# Fitting an antibody to ATP synthase subunit F

How does an antibody grip a surface where charged side chains sit among greasy ones? Covering hydrocarbon is usually favorable, but covering a charge strips away water that the binder must somehow make up for. That is the problem posed by this site on subunit F of an archaeal A-type ATP synthase.

The target sequence: MELAVIGKSEFVTGFRLAGISKVYETPDIPATESAVRSVLEDKSVGILVMHNDDIGNLPEVLRKNLNESVQPTVVALGGSGSGSTSLREKIKQAVGVDLWK

The starting antibody Fv: VH: QVQLVQSGAEVKKPGASVKVSCKASGYTFDVGSIHWVRQAPGQGLEWMGYINTYVGQASYHQNFKDRVTMTRDTSISTAYMELSRLRSDDTAVYYCARPDPERLYSFEFAIWGQGTTVTVSS VL: DIVMSQSPSSLSASVGDRVTITCKSSQSLYDSNRKKNELAWYQQKPGKSPKLLIYWASSRESGVPDRFSGSGSGTDFTLTISSLQPEDFATYYCQQSLKGYTFGQGTKLEIK

This is the structural model for those sequences.
Amino acid sequence: MELAVIGKSEFVTGFRLAGISKVYETPDIPATESAVRSVLEDKSVGILVMHNDDIGNLPEVLRKNLNESVQPTVVALGGSGSGSTSLREKIKQAVGVDLWK
Amino acid sequence: QVQLVQSGAEVKKPGASVKVSCKASGYTFDVGSIHWVRQAPGQGLEWMGYINTYVGQASYHQNFKDRVTMTRDTSISTAYMELSRLRSDDTAVYYCARPDPERLYSFEFAIWGQGTTVTVSS
Amino acid sequence: DIVMSQSPSSLSASVGDRVTITCKSSQSLYDSNRKKNELAWYQQKPGKSPKLLIYWASSRESGVPDRFSGSGSGTDFTLTISSLQPEDFATYYCQQSLKGYTFGQGTKLEIK
């Protein structure tokens, strides 16, 4: 099972440098929707990481599917009032490794 | 409306390679995957692998991973399957196929290309 | 690989008959994450590409006549044609998509 990340350049760059191979760099809402559909069709992806804002901008059907998804397990990061410790802990819990070490 | 159109028939000698194309239309090609399935004369269907067309990464069935390469060119909405070191038992119809782009969590092949006959003979 | 065994290998029937084709997998096809059996049925006529009939064991693909139905779960699955029509002469394949992709060997349906 692999990890995939969807997001804008600044969001995904750290994951790419950490060696994540399934990086979907998405500049806008249509690209984000396309990436989500592609990830949901890919059986090798067990964990999907996205920024909360990108999830929130998706059509309701996709948001519901991501919220209910077990495979992939969706890890939503960031948002209003979010601390870096909270973000780091969520990824560590979901992935099993600390990508910020 | 959603279509996969494949390149024409090929005749090859043993030891050569063949590259079959699969051009998609009627949907956003970057979304999802293209699978390759072959069928030898009078035989059943054999899955070879797939390419994730968004990221360009492929996954191959163990029987083919040493000889097959799957690629795509998003600028022309086309996937490719190249099989090398051909032998006579590679004679088959090669299909590209994909899940329904509108059905979430779909893995079955709702859409098929017309097939490409590859004949390997000396 | 999950092995898929179909029976019978071939079958002759008359127009109007009820036809049953079975498919057995070497392990359960139930995906507990999706709560679906990852089993599909395809129809293939000579010289043509396969056509999807049934997905998730029992869901009919759009445009497929309602005389085609799928049933079963786990390791035992059935495709039923409730009233055979002349255009149903074809070879039928089951396919698992739980772990990789494996097709059954096919069932050739001939009309008497």

All structures and binding changes here are computational predictions, not observations. Numbering runs sequentially along each chain. Antibody residues are marked heavy or light, and unmarked residues belong to the target. Each mutant is built on the best design so far, the baseline, and compared with it.

## Tyrosine in place of heavy Val55

Heavy Val55, in CDR-H2, rests against the target's Tyr24. Does one aromatic ring welcome another?

Prediction: The mutant ranks lower. It has no reliable modelled pose, so the idea that tyrosine is too bulky remains a guess.

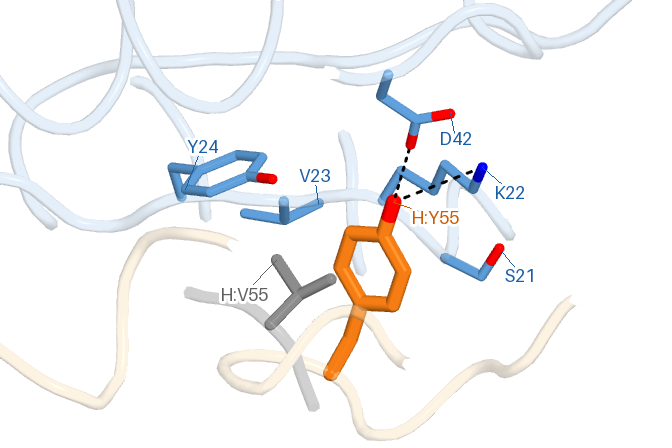
Tyrosine (orange) in place of heavy Val55 (gray), with target residues including Lys22 and Tyr24 in blue. These views use one predicted model apiece and draw its polar contacts as dashes; the discussion ignores those that don't recur across predictions.

## Tyrosine in place of heavy Gly32

In CDR-H1, heavy Gly32 hydrogen-bonds to Ser38 through its backbone. What happens when it gains a ring?

Prediction: It underperforms in silico, and no dependable pose emerges. The loop may need glycine's small size or flexibility.

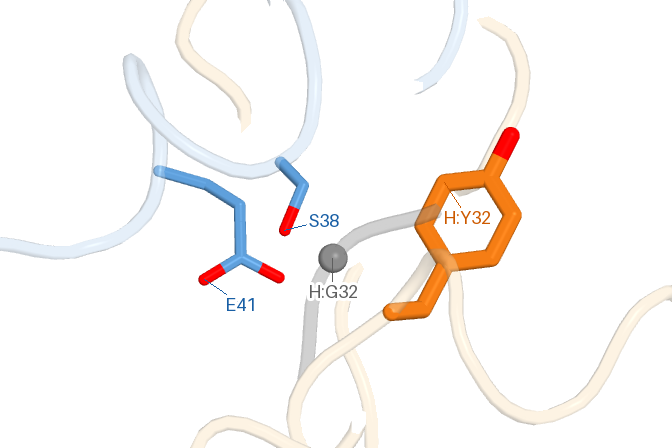
Tyrosine in place of heavy Gly32, beside target Ser38 and Glu41.

## Lysine in place of heavy Pro99

Heavy Pro99, in CDR-H3, lies against Glu41. Does a positive charge suit that acidic neighbor?

Prediction: The ranking hardly moves. Lysine touches Glu41 without forming a salt bridge, while hydrogen bonds to Ser38 and Ser69 disappear elsewhere. Proline stays.

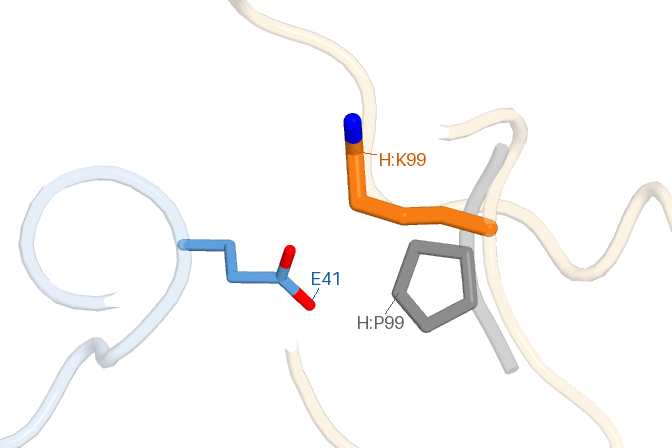
Lysine in place of heavy Pro99, with target Glu41.

## Aspartate in place of heavy Phe107

Heavy Phe107, also in CDR-H3, presses against Glu41 and Lys43. How does a small acid fare beside these opposite charges?

Prediction: It scores below the baseline. Without a trustworthy pose, losing the ring's broad surface is only a plausible cause.

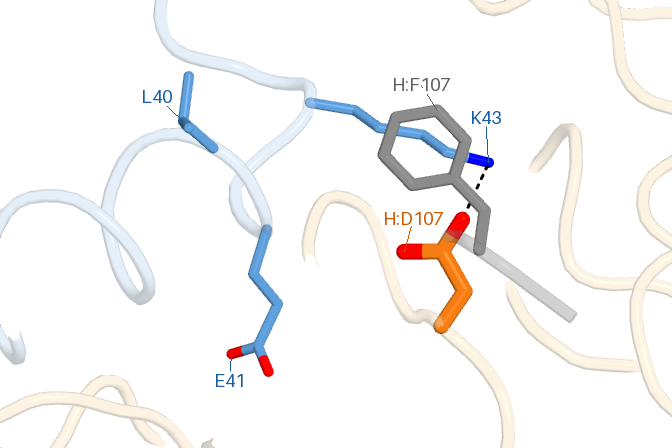
Aspartate in place of heavy Phe107, near target Leu40, Glu41 and Lys43.

## Leucine in place of heavy Phe107

Can leucine, hydrophobic but not aromatic, take over the contacts of heavy Phe107 with Glu41 and Lys43?

Prediction: This mutant also ranks lower, and its pose is uncertain. Greasiness alone seems insufficient, so the ring's size or flatness may matter.

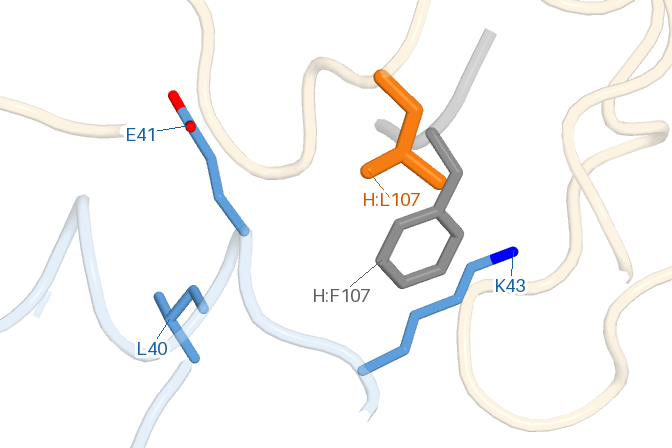
Leucine in place of heavy Phe107, near target Leu40, Glu41 and Lys43.

## Leucine in place of heavy Ser33

Heavy Ser33, in CDR-H1, hydrogen-bonds to Glu41 through both backbone and side chain. What comes of trading its hydroxyl for hydrocarbon?

Prediction: The mutant outperforms the starting design in silico and becomes the baseline. Leucine keeps the backbone bond and nestles against Glu41, although heavy Tyr50 loses its hydrogen bond to Asp42. Glutamate has a nonpolar stem, and covering it may be worth more than the lost bonds.

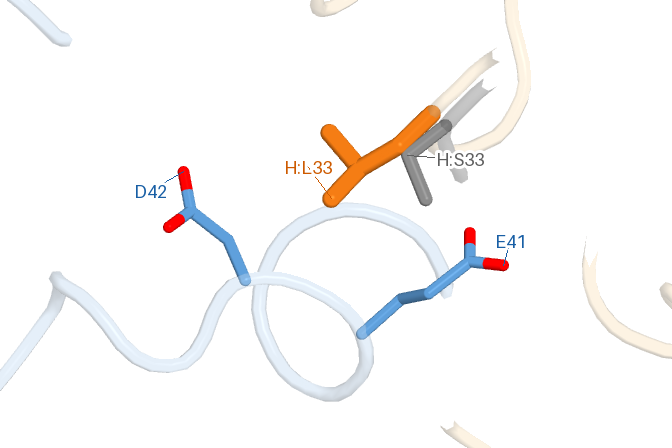
Leucine in place of heavy Ser33, beside target Glu41 and Asp42.

## Serine in place of heavy Pro99

Heavy Pro99 leans on Glu41 but cannot donate a hydrogen bond. Does a donor make a difference?

Prediction: The two designs rank about level, and proline remains. Serine does bond to Glu41, and contacts with Asp42 appear elsewhere. However, Glu41 loses its salt bridge with heavy Arg98 and its bond to the heavy Leu33 backbone, so the changes may cancel.

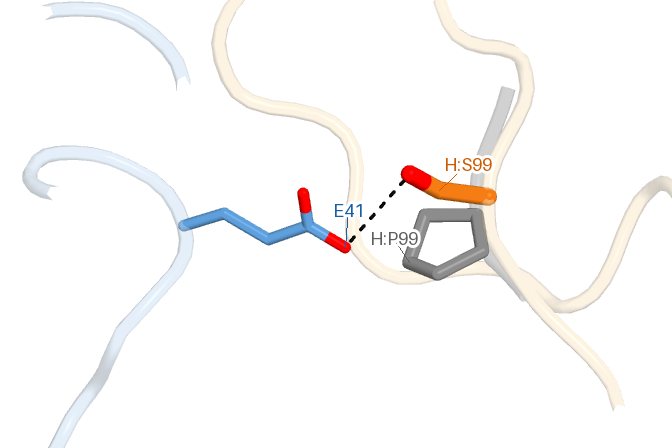
Serine in place of heavy Pro99, with target Glu41.

## Arginine in place of heavy Gly32

Heavy Gly32 holds Ser38 by its backbone alone. How does a long, positive side chain do here?

Prediction: It scores below the baseline. Arginine forms a salt bridge with Glu41 but also lies against the like-charged Arg37, and heavy Leu33 and heavy Pro99 each lose a contact with Glu41. Repulsion may contribute, though the tyrosine result suggests bulk is the shared problem.

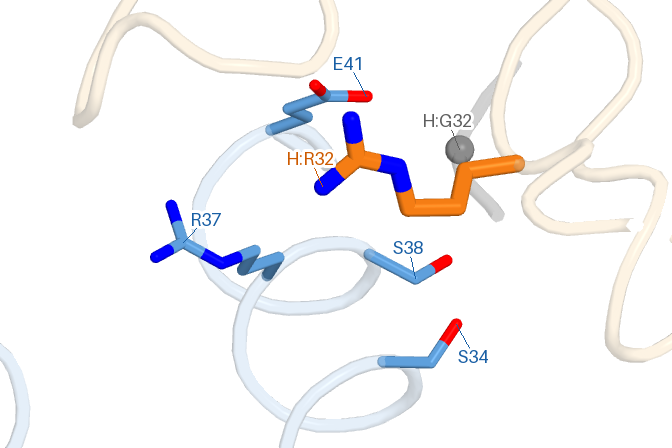
Arginine in place of heavy Gly32, among target Ser34, Arg37, Ser38 and Glu41.

## Threonine in place of light Tyr101

Light Tyr101, in CDR-L3, sits against Lys43 in the baseline. Will a smaller hydroxyl-bearing residue serve?

Prediction: The mutant ranks lower. Threonine makes no lasting contact with the target, and a new backbone hydrogen bond from light Leu98 to Lys43 apparently cannot replace the ring's packing.

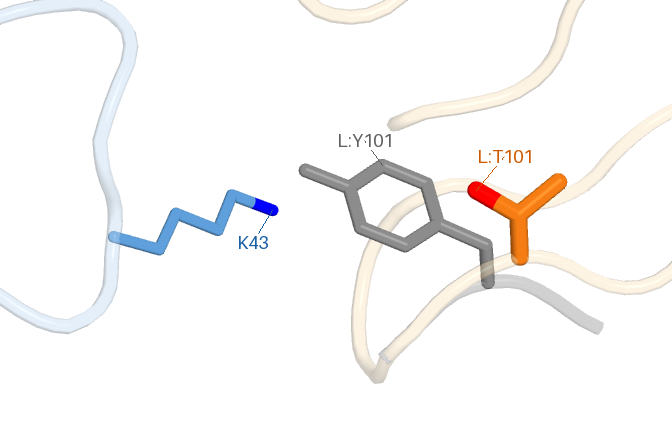
Threonine in place of light Tyr101, with target Lys43.

## Phenylalanine in place of heavy Leu33

Heavy Leu33 meets Glu41 with its side chain and a backbone hydrogen bond. What does a larger hydrophobe do?

Prediction: It underperforms in silico by a wide margin. The ring settles against Ser38 and Asp42 instead of Glu41. The heavy Arg98 salt bridge goes, as do the contacts of heavy Val31 and heavy Gly32, suggesting that the ring displaces its neighbors.

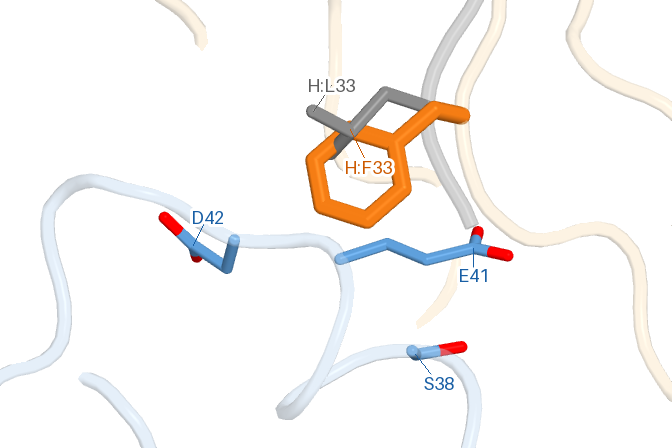
Phenylalanine in place of heavy Leu33, near target Ser38, Glu41 and Asp42.

## Threonine in place of heavy Asp30

Heavy Asp30, in CDR-H1, has no consistent contact with the target. Does a neutral replacement matter?

Prediction: The mutant ranks higher, and the edit is carried forward. Threonine only grazes Ser38, and light Asn33 loses a hydrogen bond to Gln71, so contacts do not explain the gain. Removing a negative charge from a loop that binds Glu41 might help.

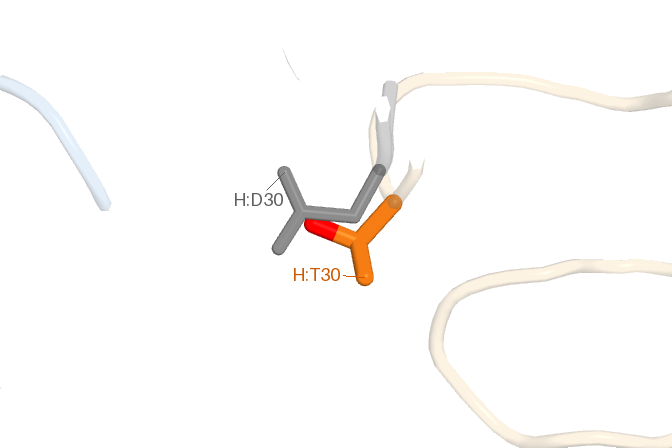
Threonine in place of heavy Asp30, with no target residue near enough to show.

## Glutamate in place of heavy Phe107

Heavy Phe107 spans Glu41 and Lys43. Can glutamate, with a longer reach than aspartate, stand in?

Prediction: It scores far below the baseline. It touches Lys43 without a salt bridge and gives up contact with Glu41. All three replacements point to a need for the ring, probably compounded here by repulsion from Glu41.

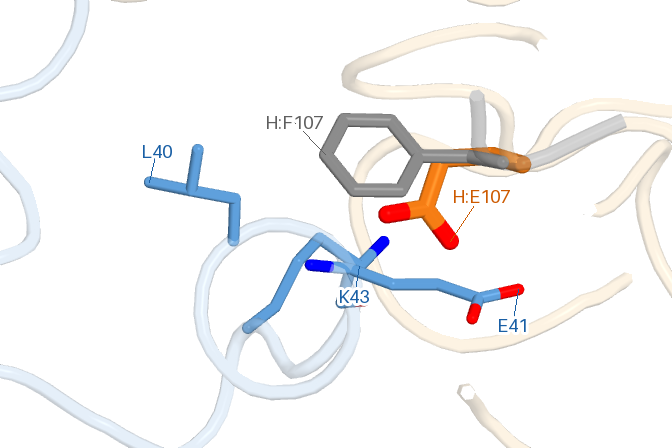
Glutamate in place of heavy Phe107, near target Leu40, Glu41 and Lys43.

## Isoleucine in place of heavy Val55

Heavy Val55 now touches both Lys22 and Tyr24. What does one more carbon change?

Prediction: The mutant ranks far higher and takes over as the baseline. Isoleucine keeps both partners and perhaps fills the space between them more snugly. Elsewhere, heavy Tyr54 gains contact with Ser34 and light Asn33 regains its bond to Gln71, while heavy Asn52 loses one to Asp42. These shifts do not fully explain so large a gain.

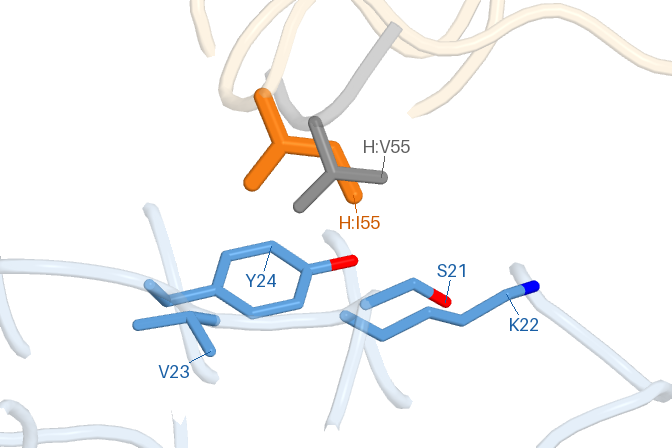
Isoleucine in place of heavy Val55, alongside target Ser21 through Tyr24.

## Asparagine in place of heavy Ile55

Heavy Ile55 lies against Lys22 and Tyr24, both of which have polar tips. Does an amide suit them?

Prediction: The mutant ranks far lower. Asparagine merely brushes Lys22, Val23 and Tyr24, and heavy Tyr54 lets go of Ser34. The lysine stem and tyrosine ring seem to prefer a nonpolar partner.

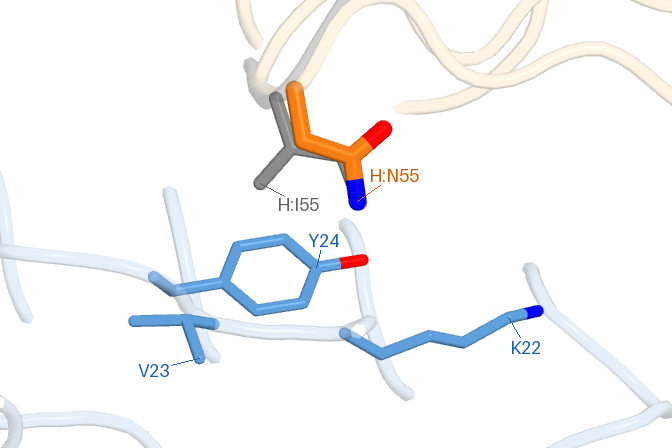
Asparagine in place of heavy Ile55, beside target Lys22, Val23 and Tyr24.

## Arginine in place of heavy Tyr105

Heavy Tyr105, in CDR-H3, contacts Leu40 and Asn65 and hydrogen-bonds to Ser69. How does a residue with several donors compare?

Prediction: It scores on a par with the baseline, which keeps tyrosine. Arginine retains the Leu40 contact and bonds to Asn65, Ser69 and the Gln71 backbone. The extra bonds may do little more than replace bonds to water.

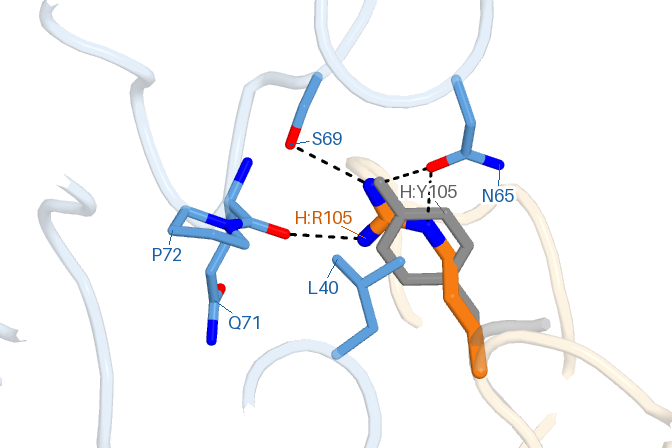
Arginine in place of heavy Tyr105, near target Leu40, Asn65, Ser69 and Gln71.

## Asparagine in place of heavy Tyr50

Heavy Tyr50, in CDR-H2, now only skims Asp42. What follows from removing its ring?

Prediction: The rank is essentially unchanged, and the edit is not kept. Asparagine has no persistent target contact, but there is probably little here to lose.

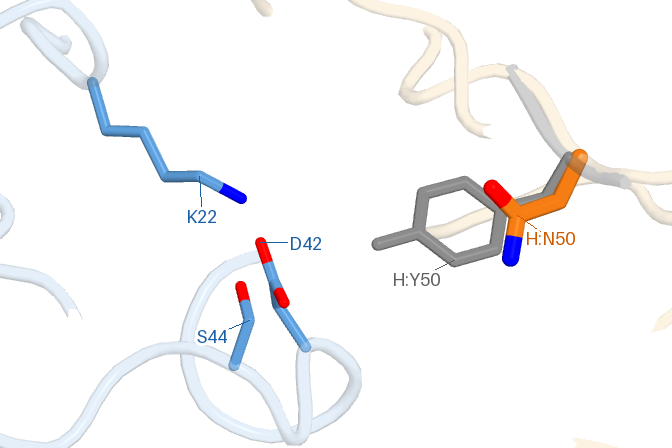
Asparagine in place of heavy Tyr50, with target Lys22, Asp42 and Ser44.

## Threonine in place of heavy Tyr105

Heavy Tyr105 reaches Leu40, Asn65 and Ser69. What if its side chain is much shorter?

Prediction: The result is a near tie, so tyrosine stays. Threonine scarcely reaches Asn65, but heavy Phe107 shifts from Lys43 to Leu40, and light Glu38 forms a salt bridge with Lys43. The surrounding residues may be compensating.

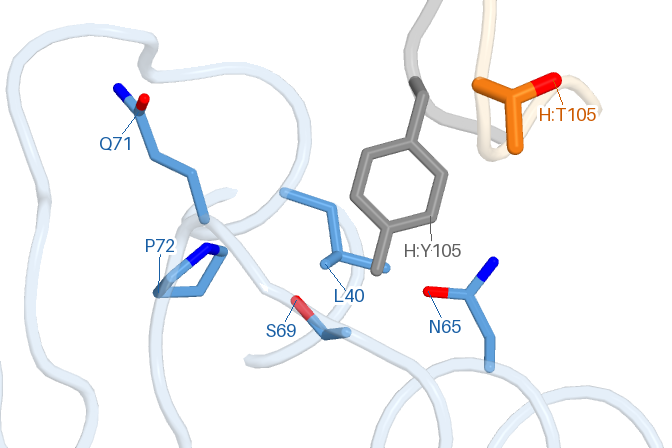
Threonine in place of heavy Tyr105, near target Leu40, Asn65 and Ser69.

## The edits carried forward

The best design has threonine in place of heavy Asp30, leucine in place of heavy Ser33 and isoleucine in place of heavy Val55. It ranks far above the starting design, and its interface is predicted with confidence.

Its sequence: VH: QVQLVQSGAEVKKPGASVKVSCKASGYTFTVGLIHWVRQAPGQGLEWMGYINTYIGQASYHQNFKDRVTMTRDTSISTAYMELSRLRSDDTAVYYCARPDPERLYSFEFAIWGQGTTVTVSS VL: DIVMSQSPSSLSASVGDRVTITCKSSQSLYDSNRKKNELAWYQQKPGKSPKLLIYWASSRESGVPDRFSGSGSGTDFTLTISSLQPEDFATYYCQQSLKGYTFGQGTKLEIK

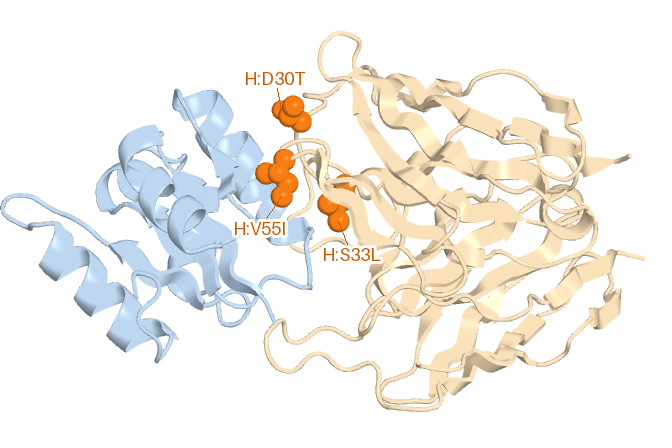
The final complex, with the target pale blue, the antibody pale orange and the side chains that differ from the start as orange spheres.

## What this target wants from a binder

The predictions favor well-fitted nonpolar surfaces, even against charged residues. That means leucine at heavy 33 for Glu41, isoleucine at heavy 55 for Lys22 and Tyr24, and aromatic rings at heavy 107 and light 101 around Glu41 and Lys43. Backbone hydrogen bonds to Ser38, Glu41 and Lys43 accompany this packing, as does the salt bridge from heavy Arg98 to Glu41. Glycine is preferred at heavy 32 and threonine over aspartate at heavy 30, while heavy positions 50, 99 and 105 tolerate the replacements tried.

The predictions argue against bulk at heavy 32, rings at heavy 33 or 55, a polar side chain at heavy 55, and giving up the ring at heavy 107 or light 101. None of the added charges improves predicted binding, even with an opposite charge close by.